Designing a minibinder against a Ktedonobacterales ester cyclase

How does a small protein cover a surface that is part grease and part charge? This site on an ester cyclase from Ktedonobacterales spans several strands, a helix and the neighbouring loops, with hydrophobic side chains lying among acidic groups and an arginine. Burying the hydrophobic ones can pay well if the shapes match, while taking water away from a charge carries a cost unless a polar partner replaces it.

Target sequence: MLTEANKAVARDFYEAIKAYNEGDELALERVLAPSFVNHRPLAGQTPDIEGLKLPAFHQAFSQIHVTILDQIAEEDKVVDVTAWSLLHTGEFMGVPATGKRISYTEINVLRVVDGMVVERWGLPDEIHILQQLGIVSLQA

Starting minibinder, 94 residues: MKKDEPLMEVGARFDEETKTLIVMVAYRKNGKLVVEYYEIKPDDKDLTEKQRKLLEEALEIVRKAKEEGKPIVLGAELDENGNPKIIPAEIPKR

In silico complex, binder last:
Amino acid sequence: MLTEANKAVARDFYEAIKAYNEGDELALERVLAPSFVNHRPLAGQTPDIEGLKLPAFHQAFSQIHVTILDQIAEEDKVVDVTAWSLLHTGEFMGVPATGKRISYTEINVLRVVDGMVVERWGLPDEIHILQQLGIVSLQA
Amino acid sequence: MKKDEPLMEVGARFDEETKTLIVMVAYRKNGKLVVEYYEIKPDDKDLTEKQRKLLEEALEIVRKAKEEGKPIVLGAELDENGNPKIIPAEIPKR
């Protein structure tokens, strides 16, 4: 089994998102297979590598840090619970940069084949990002 | 690593195109990470009572948002018993 190698690929995926944010335009292609599918993409995203490039996100946030809180690998899948820290340095949904550090969690399932991520099921905690920026208020 | 701390995370999203509620729950059981992933649709015949309740909560939020011409914004939290529930969010008036 290649479970430890697959765990390393999952870590590379999160580092590739950080690297892409910092201007490495090919970072995602080094970790994601050309056949990559992002399941259940956000509205307006294509289900491929280009869909993960999220320009509104990367223009608004910088200094991305990801901590893996827990991780399990079985067969060809890696399941991660991650904590994300972002610095709000640009406009996001009409809110100018606040300089706040935004924190949220994300659950990801990644399928890894031959050292590349081929599929992702992810569920970011976007409602709490929006709340921290004052864009939404939570209702009971 | 903080593997021995309690871990209880939940998230939800509604996919309008397929009318599917997606829910993920992460927790530790006997020190190991467990993640449950659900795709819940109105026409599923095998829904548990908890899944049906989550879907009804999501669909009510979706219905209300559409009637008001507003974006659909929802997520999940854990209730007092540690079970997921769907919550709405509203864009504040300006």

The structures and outcomes here are all computational predictions, with nothing measured by experiment. At each step, a script made one or more changes to the current lead, meaning the best design so far, and the variant was ranked against that lead.

Step 1. Met1→Tyr put an aromatic ring at the binder's N-terminus, and the design ranked far worse. Met1 sat in a loop with no lasting contact with the target, yet the tyrosine variant could not be placed on the target with confidence. The contacts did not explain so large an effect. The starting design remained the current lead.

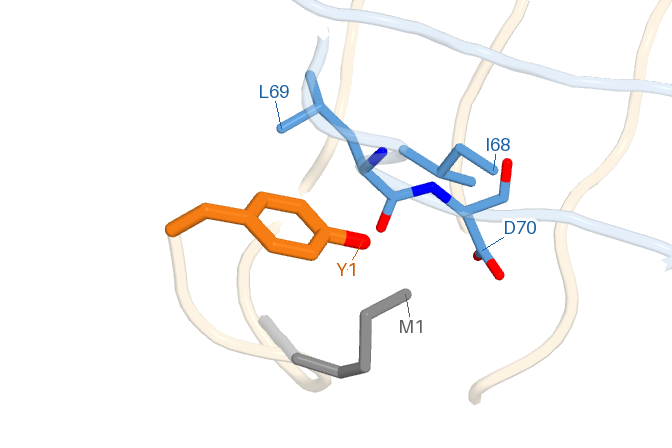
Met1→Tyr overlaid on the earlier pose near target Ile68, Leu69 and Asp70, with the old side chain in gray, the new one in orange and target residues in blue. These views use one predicted model apiece and draw its polar contacts as dashes; the description keeps to bonds found in a majority of the models.

Step 2. Made together, Val23→Ala, Arg28→Lys and Tyr37→Met ranked worse and were dropped. On the binder's second strand, Val23 had grazed target Leu123 and Arg28 had formed a salt bridge with target Asp70. On the third, Tyr37 had rested against target Trp121. The variant had no reliable binding geometry. Losing the aromatic pairing may have mattered, but its effect could not be separated from the other two changes.

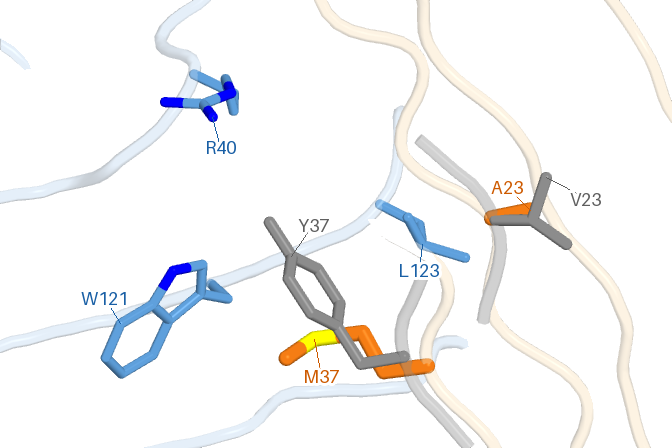
Tyr37→Met and Val23→Ala, with target Arg40, Trp121 and Leu123.

Step 3. Arg13→Glu, a charge reversal on the binder's first strand, ranked far worse. Arg13 had lain along target Arg40 and hydrogen-bonded to its backbone. Glutamate might look like the natural partner for a target arginine, but it is shorter than the residue it replaced and cannot normally donate a hydrogen bond to a backbone carbonyl. That may be why no convincing complex emerged. The current lead kept Arg13.

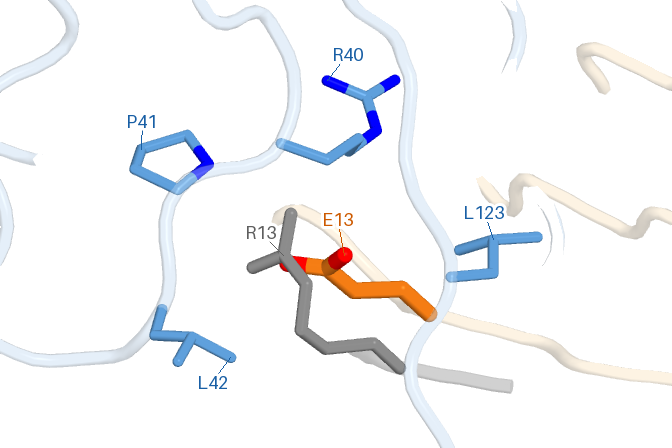
Arg13→Glu beside target Arg40, Pro41, Leu42 and Leu123.

Step 4. With Arg13→Trp, Ile87→Leu and Ala89→Val, the design ranked far worse and was discarded. Besides replacing the arginine that reached the backbone of target Arg40, this step reshaped two side chains on the binder's fifth strand. Ile87 had met target Ile127 and Leu138, and Ala89 had met target Ile127 and Val136. All three replacements were hydrophobic but may have had the wrong shapes, although the variant's placement was too uncertain to show this.

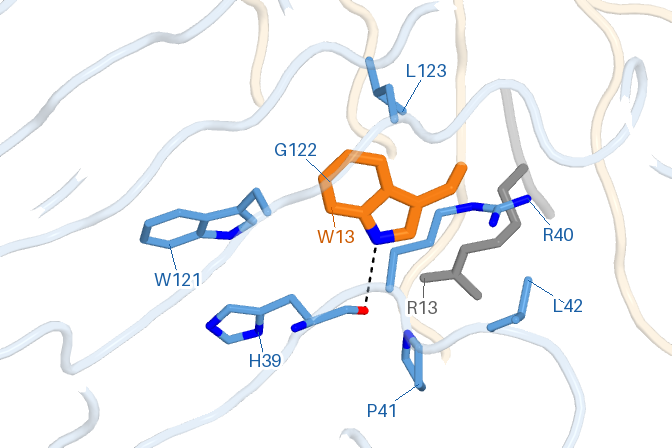
Arg13→Trp, with the target's His39 to Leu42 and Trp121 to Leu123 segments.

Step 5. Pro71→Lys, on the binder's fourth strand, ranked better and became the current lead. Neither residue made a steady contact with the target, but the interface shifted elsewhere. Binder Val73 now touched target Glu126, and binder Glu77 leaned on target His128 and hydrogen-bonded to it. Meanwhile, binder Ile87 and Pro88 lost their packing against target Leu138 and Gln139, respectively, and binder Glu90 lost its backbone hydrogen bond to target Ser137. Proline constrains the backbone and lacks an amide hydrogen, so removing it may have let the strand settle differently.

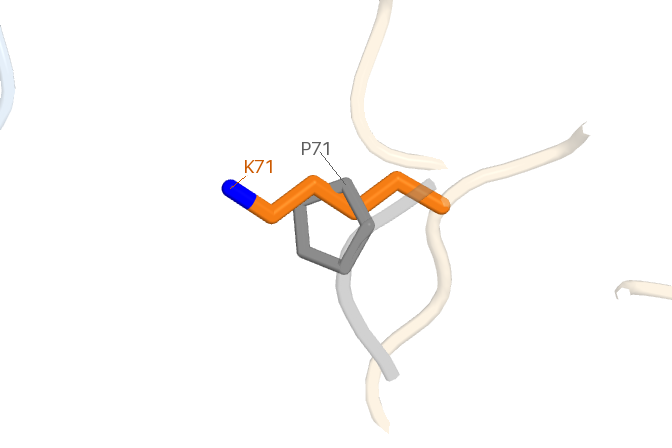
Pro71→Lys, with no target residue near enough to be drawn.

Step 6. Further along that strand, Gly75→Ser ranked worse. The glycine had only brushed target Ile127. Serine made fuller contact with it, but the recently gained interactions of binder Val73 and Glu77 with target Glu126 and His128 disappeared. Even this small side chain may have nudged the strand away from the target's helix, costing more than it added. Gly75 stayed.

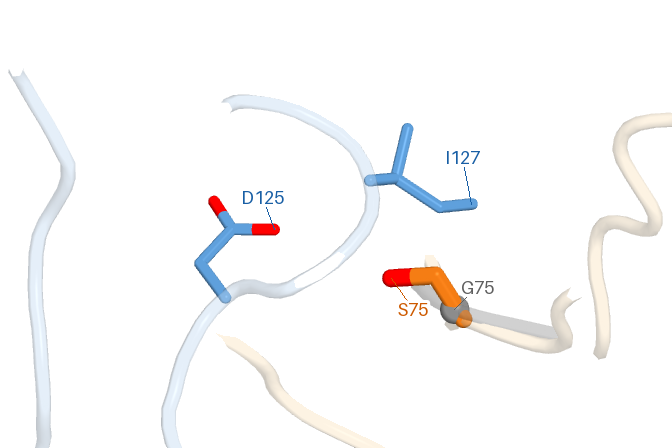
Gly75→Ser next to target Asp125 and Ile127.

Step 7. The combination of Glu9→Asn, Arg13→Glu and Ala26→Leu ranked far worse, leaving the current lead unchanged. Binder Glu9 had lain against target Thr105 and Ile107, binder Ala26 against the same isoleucine, and binder Arg13 along target Arg40. No dependable arrangement was predicted for the variant. Arg13→Glu had already been very damaging alone, so this step said little about the other two changes.

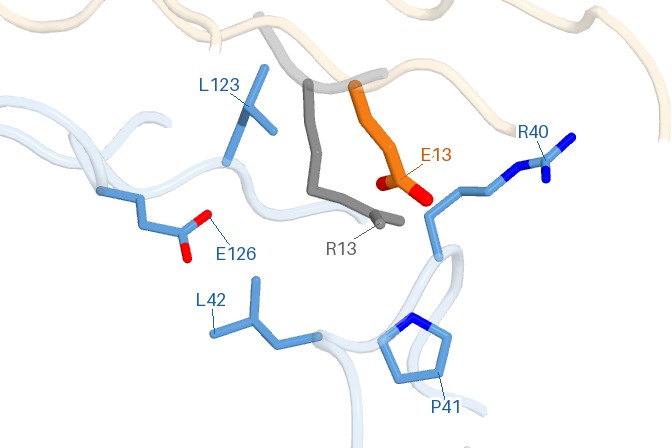
Arg13→Glu superimposed on the earlier pose, with target Arg40, Pro41, Leu42, Leu123 and Glu126.

Step 8. Arg94→Lys, at the binder's C-terminus, left the ranking about the same. The arginine had made only glancing contact with target Gly94, and the lysine found no regular partner, though binder Pro88 regained its contact with target Gln139. Exchanging one positive side chain for another at the rim apparently mattered little, and the change was not carried forward.

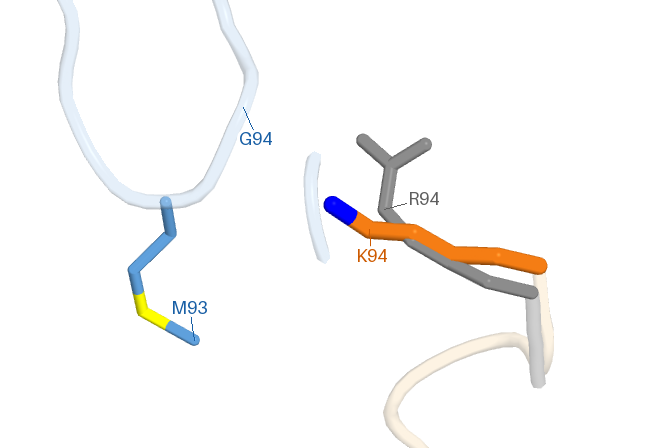
Arg94→Lys near target Met93 and Gly94.

Step 9. After Glu39→Trp on the binder's third strand, the design ranked worse. Glu39 had formed a salt bridge with target Arg40. Tryptophan lay against that arginine instead, and the salt bridge to it from binder Asp15 also vanished, as did the hydrogen bond between binder Glu77 and target His128. There were gains, including contacts from binder Arg13 to target Leu42 and Leu123, but they seemingly did not repay the loss of charge pairing. Glu39 was retained.

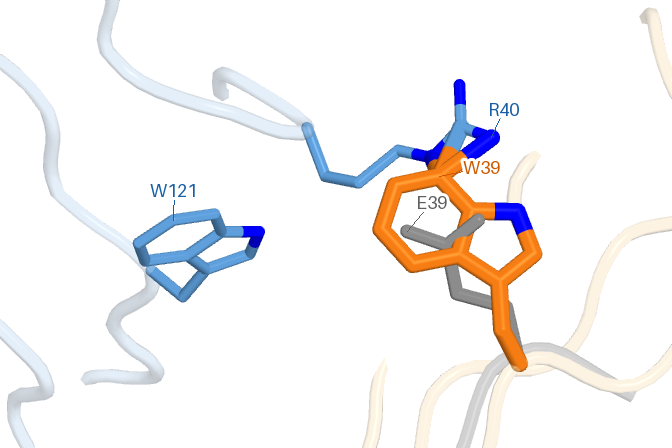
Glu39→Trp with target Arg40 and Trp121.

Step 10. Met24→Tyr, Glu39→Tyr and Glu77→His together ranked far worse and were set aside. From the binder's second strand, Met24 had reached target Ile107, Gly122 and Leu123, while the two glutamates had paired with target Arg40 and His128. The variant's position on the target was unresolved. A rigid ring may have fitted poorly where flexible methionine had been, but losing either acid could also have contributed.

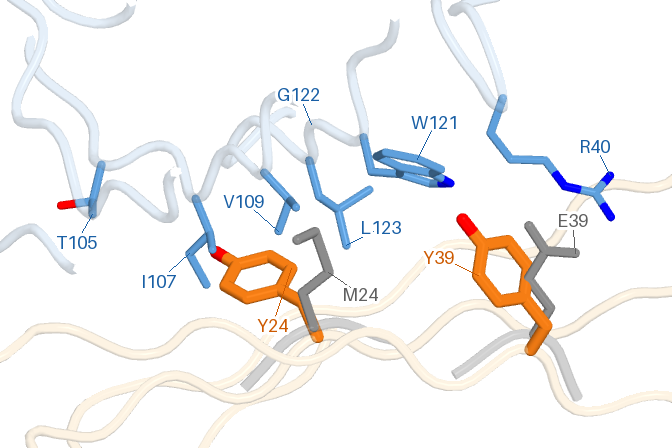
Met24→Tyr and Glu39→Tyr overlaid on the earlier pose, among target residues including Arg40, Ile107, Trp121 and Leu123.

Step 11. Met8→Arg, Gly11→Phe and Ile22→Thr together ranked better, and all three entered the current lead. Binder position 8 had no persistent target contact before or after. On the same first strand, Gly11 had scarcely reached target Leu123, whereas phenylalanine spread across target Thr105, Glu106, Ile107, Leu123, Pro124 and Asp125. On the second strand, Thr22 replaced isoleucine's packing against target Arg40 with a hydrogen bond and also touched target Leu123. Among other shifts, binder Glu39 stayed against target Arg40 but lost its salt bridge. Filling unused space with the ring was a plausible source of the gain, though none of these changes was tested alone.

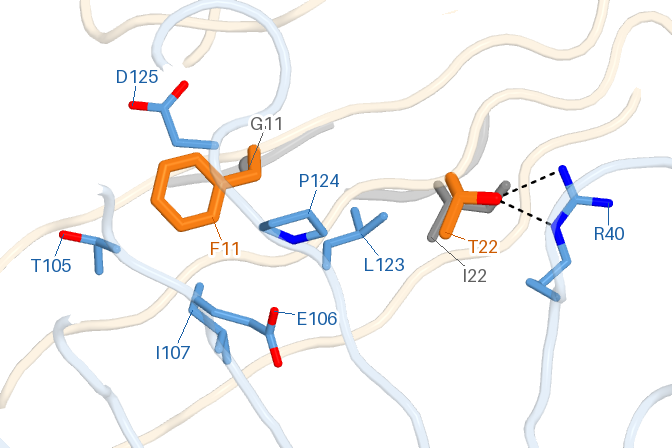
Gly11→Phe and Ile22→Thr, with target Arg40, Thr105 to Ile107 and Leu123 to Asp125.

Step 12. A variant carrying Leu33→Gly, Lys70→Gln and Ile91→His ranked far worse and was not kept. Leu33, on the binder's third strand, had nestled among target Asp70, Gln71, Ile72, Val79 and Val81. Binder Lys70 had merely skimmed target Gln139, as binder Ile91 had target Ile135 and Val136. The new complex was too uncertain to interpret. Stripping away the leucine side chain was the likeliest cause, especially since glycine also tends to destabilize strands, but it was not isolated.

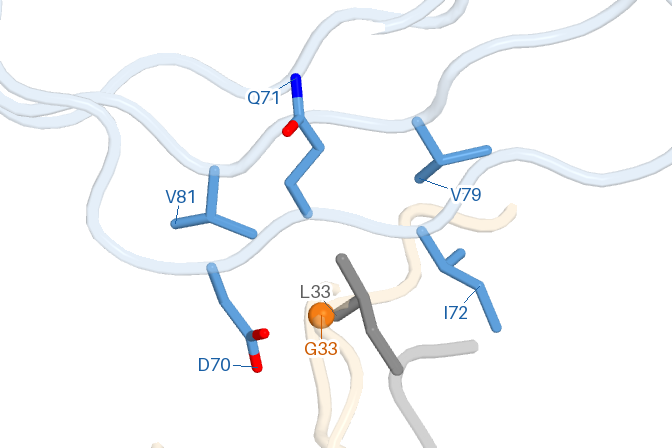
Leu33→Gly placed on the earlier pose, with target Asp70, Gln71, Ile72, Val79 and Val81.

Step 13. Ala12→Arg, Leu33→Tyr and Ile87→Met also ranked far worse, so the current lead stood. Binder Ala12 had lightly touched target Leu123, binder Ile87 had rested on target Ile127, and binder Leu33 had occupied the patch around target Val79. Again, no trustworthy placement was found. With step 12, this suggested that the patch suited a medium-sized aliphatic side chain, although accompanying changes clouded both results.

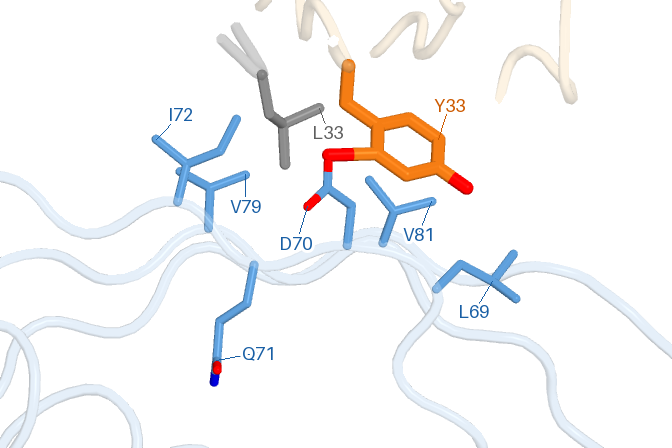
Leu33→Tyr beside target Leu69 to Ile72, Val79 and Val81.

Step 14. Ala89→Ile, on the binder's fifth strand, ranked far worse. Isoleucine kept alanine's contacts with target Ile127 and Val136 and added target Leu138, while binder Val73 also reached target Ile127. Elsewhere, however, binder Thr22, Met24 and Leu33 lost touch with target Leu123, Gly122 and Val79, respectively. The larger side chain may have acted as a wedge, gaining contact locally while loosening the central interface. Ala89 stayed.

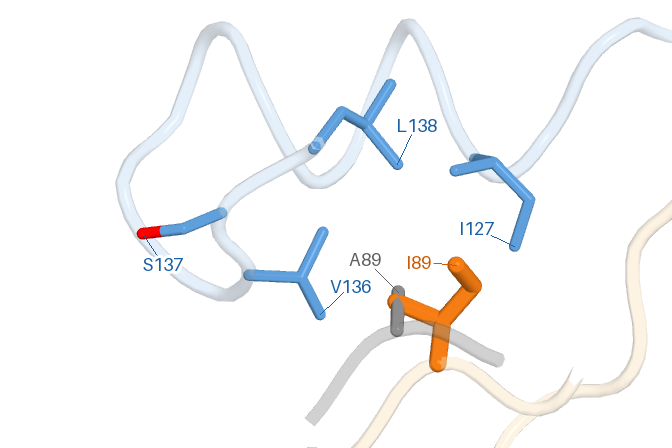
Ala89→Ile with target Ile127, Val136, Ser137 and Leu138.

Step 15. Reversing a second-strand charge with Arg28→Glu made little difference to the ranking. The salt bridge to target Asp70 disappeared, and the glutamate made no stable target contact. Binder Leu7 and Thr22 also drew away from target Asp70 and Leu123, respectively. The bridge apparently contributed little, as often happens when water competes for a charge pair. The current lead kept Arg28.

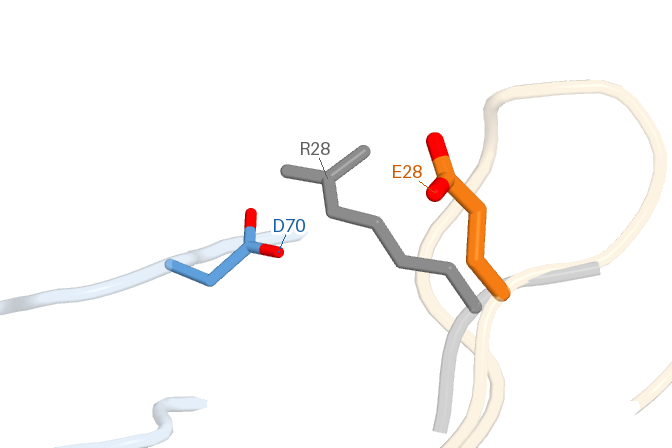
Arg28→Glu and target Asp70.

Step 16. Reversing a first-strand charge with Glu9→Lys gave a design that ranked better and took over as the current lead. Both side chains lay against target Thr105, and no new salt bridge appeared, so the contacts alone did not explain the gain. One possibility is that a positive charge suited the site's overall acidity, acting at longer range on target residues such as Asp70 and Asp125.

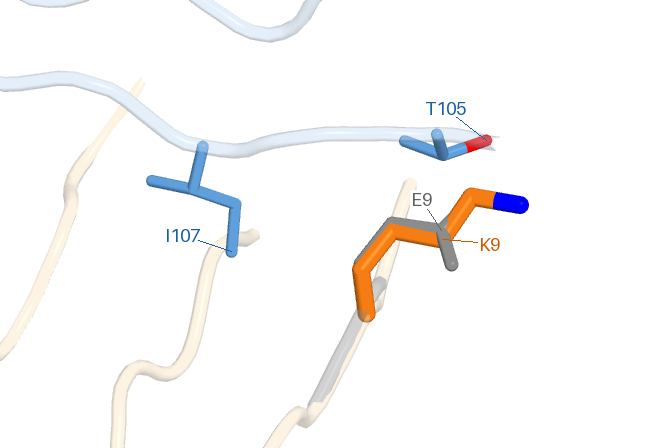
Glu9→Lys beside target Thr105 and Ile107.

Step 17. With Glu90→Gln on the binder's fifth strand, the design ranked about level, and the change was not adopted. Both residues formed the same backbone-to-backbone hydrogen bond with target Ser137. Because that bond did not involve the side chain, removing the charge probably had little to disturb.

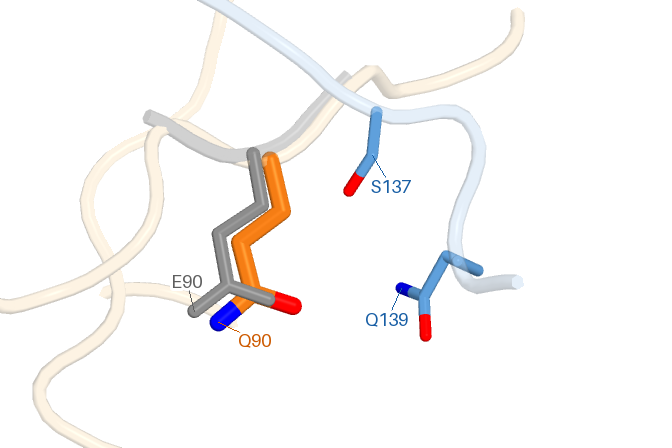
Glu90→Gln with target Ser137 and Gln139.

The best design overall came from step 16. It carried Met8→Arg, Glu9→Lys, Gly11→Phe, Ile22→Thr and Pro71→Lys, ranked far better than the starting design, and had a confidently predicted interface.

Final sequence: MKKDEPLRKVFARFDEETKTLTVMVAYRKNGKLVVEYYEIKPDDKDLTEKQRKLLEEALEIVRKAKEEGKKIVLGAELDENGNPKIIPAEIPKR

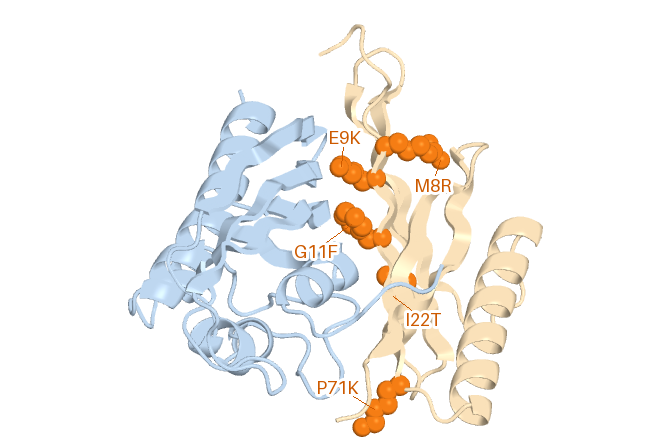
The whole final complex, with the target in pale blue, the binder in pale orange and side chains that differ from the start as orange spheres.

For this target, the predictions favor closely fitted hydrophobic coverage of its strands. In the final model, binder Phe11 and Met24 covered the region around target Ile107 and Leu123, supported by binder Ala26 and Val35. Binder Tyr37 met target Trp121, and binder Leu33 filled the patch at target Ile72, Val79 and Val81. That suggests aromatic rings at binder positions 11 and 37, a flexible hydrophobic chain at 24 and a leucine-sized one at 33, though these positions were only changed in combinations.

Around target Arg40, the predictions favor polar partners from the binder: an arginine at 13 to reach the loop's backbone, with Asp15, Thr18 and Glu39 close by. They also prefer lysine over glutamate at binder position 9 and over proline at 71, while the charges at 28 and 90 appear negotiable. The changes to avoid are glutamate at binder position 13, tryptophan at 39 and, for unexplained reasons, tyrosine at 1. Facing target Ile127, the predictions favor keeping binder Gly75 and Ala89 small, since extra bulk at either position added local contact and still ranked worse.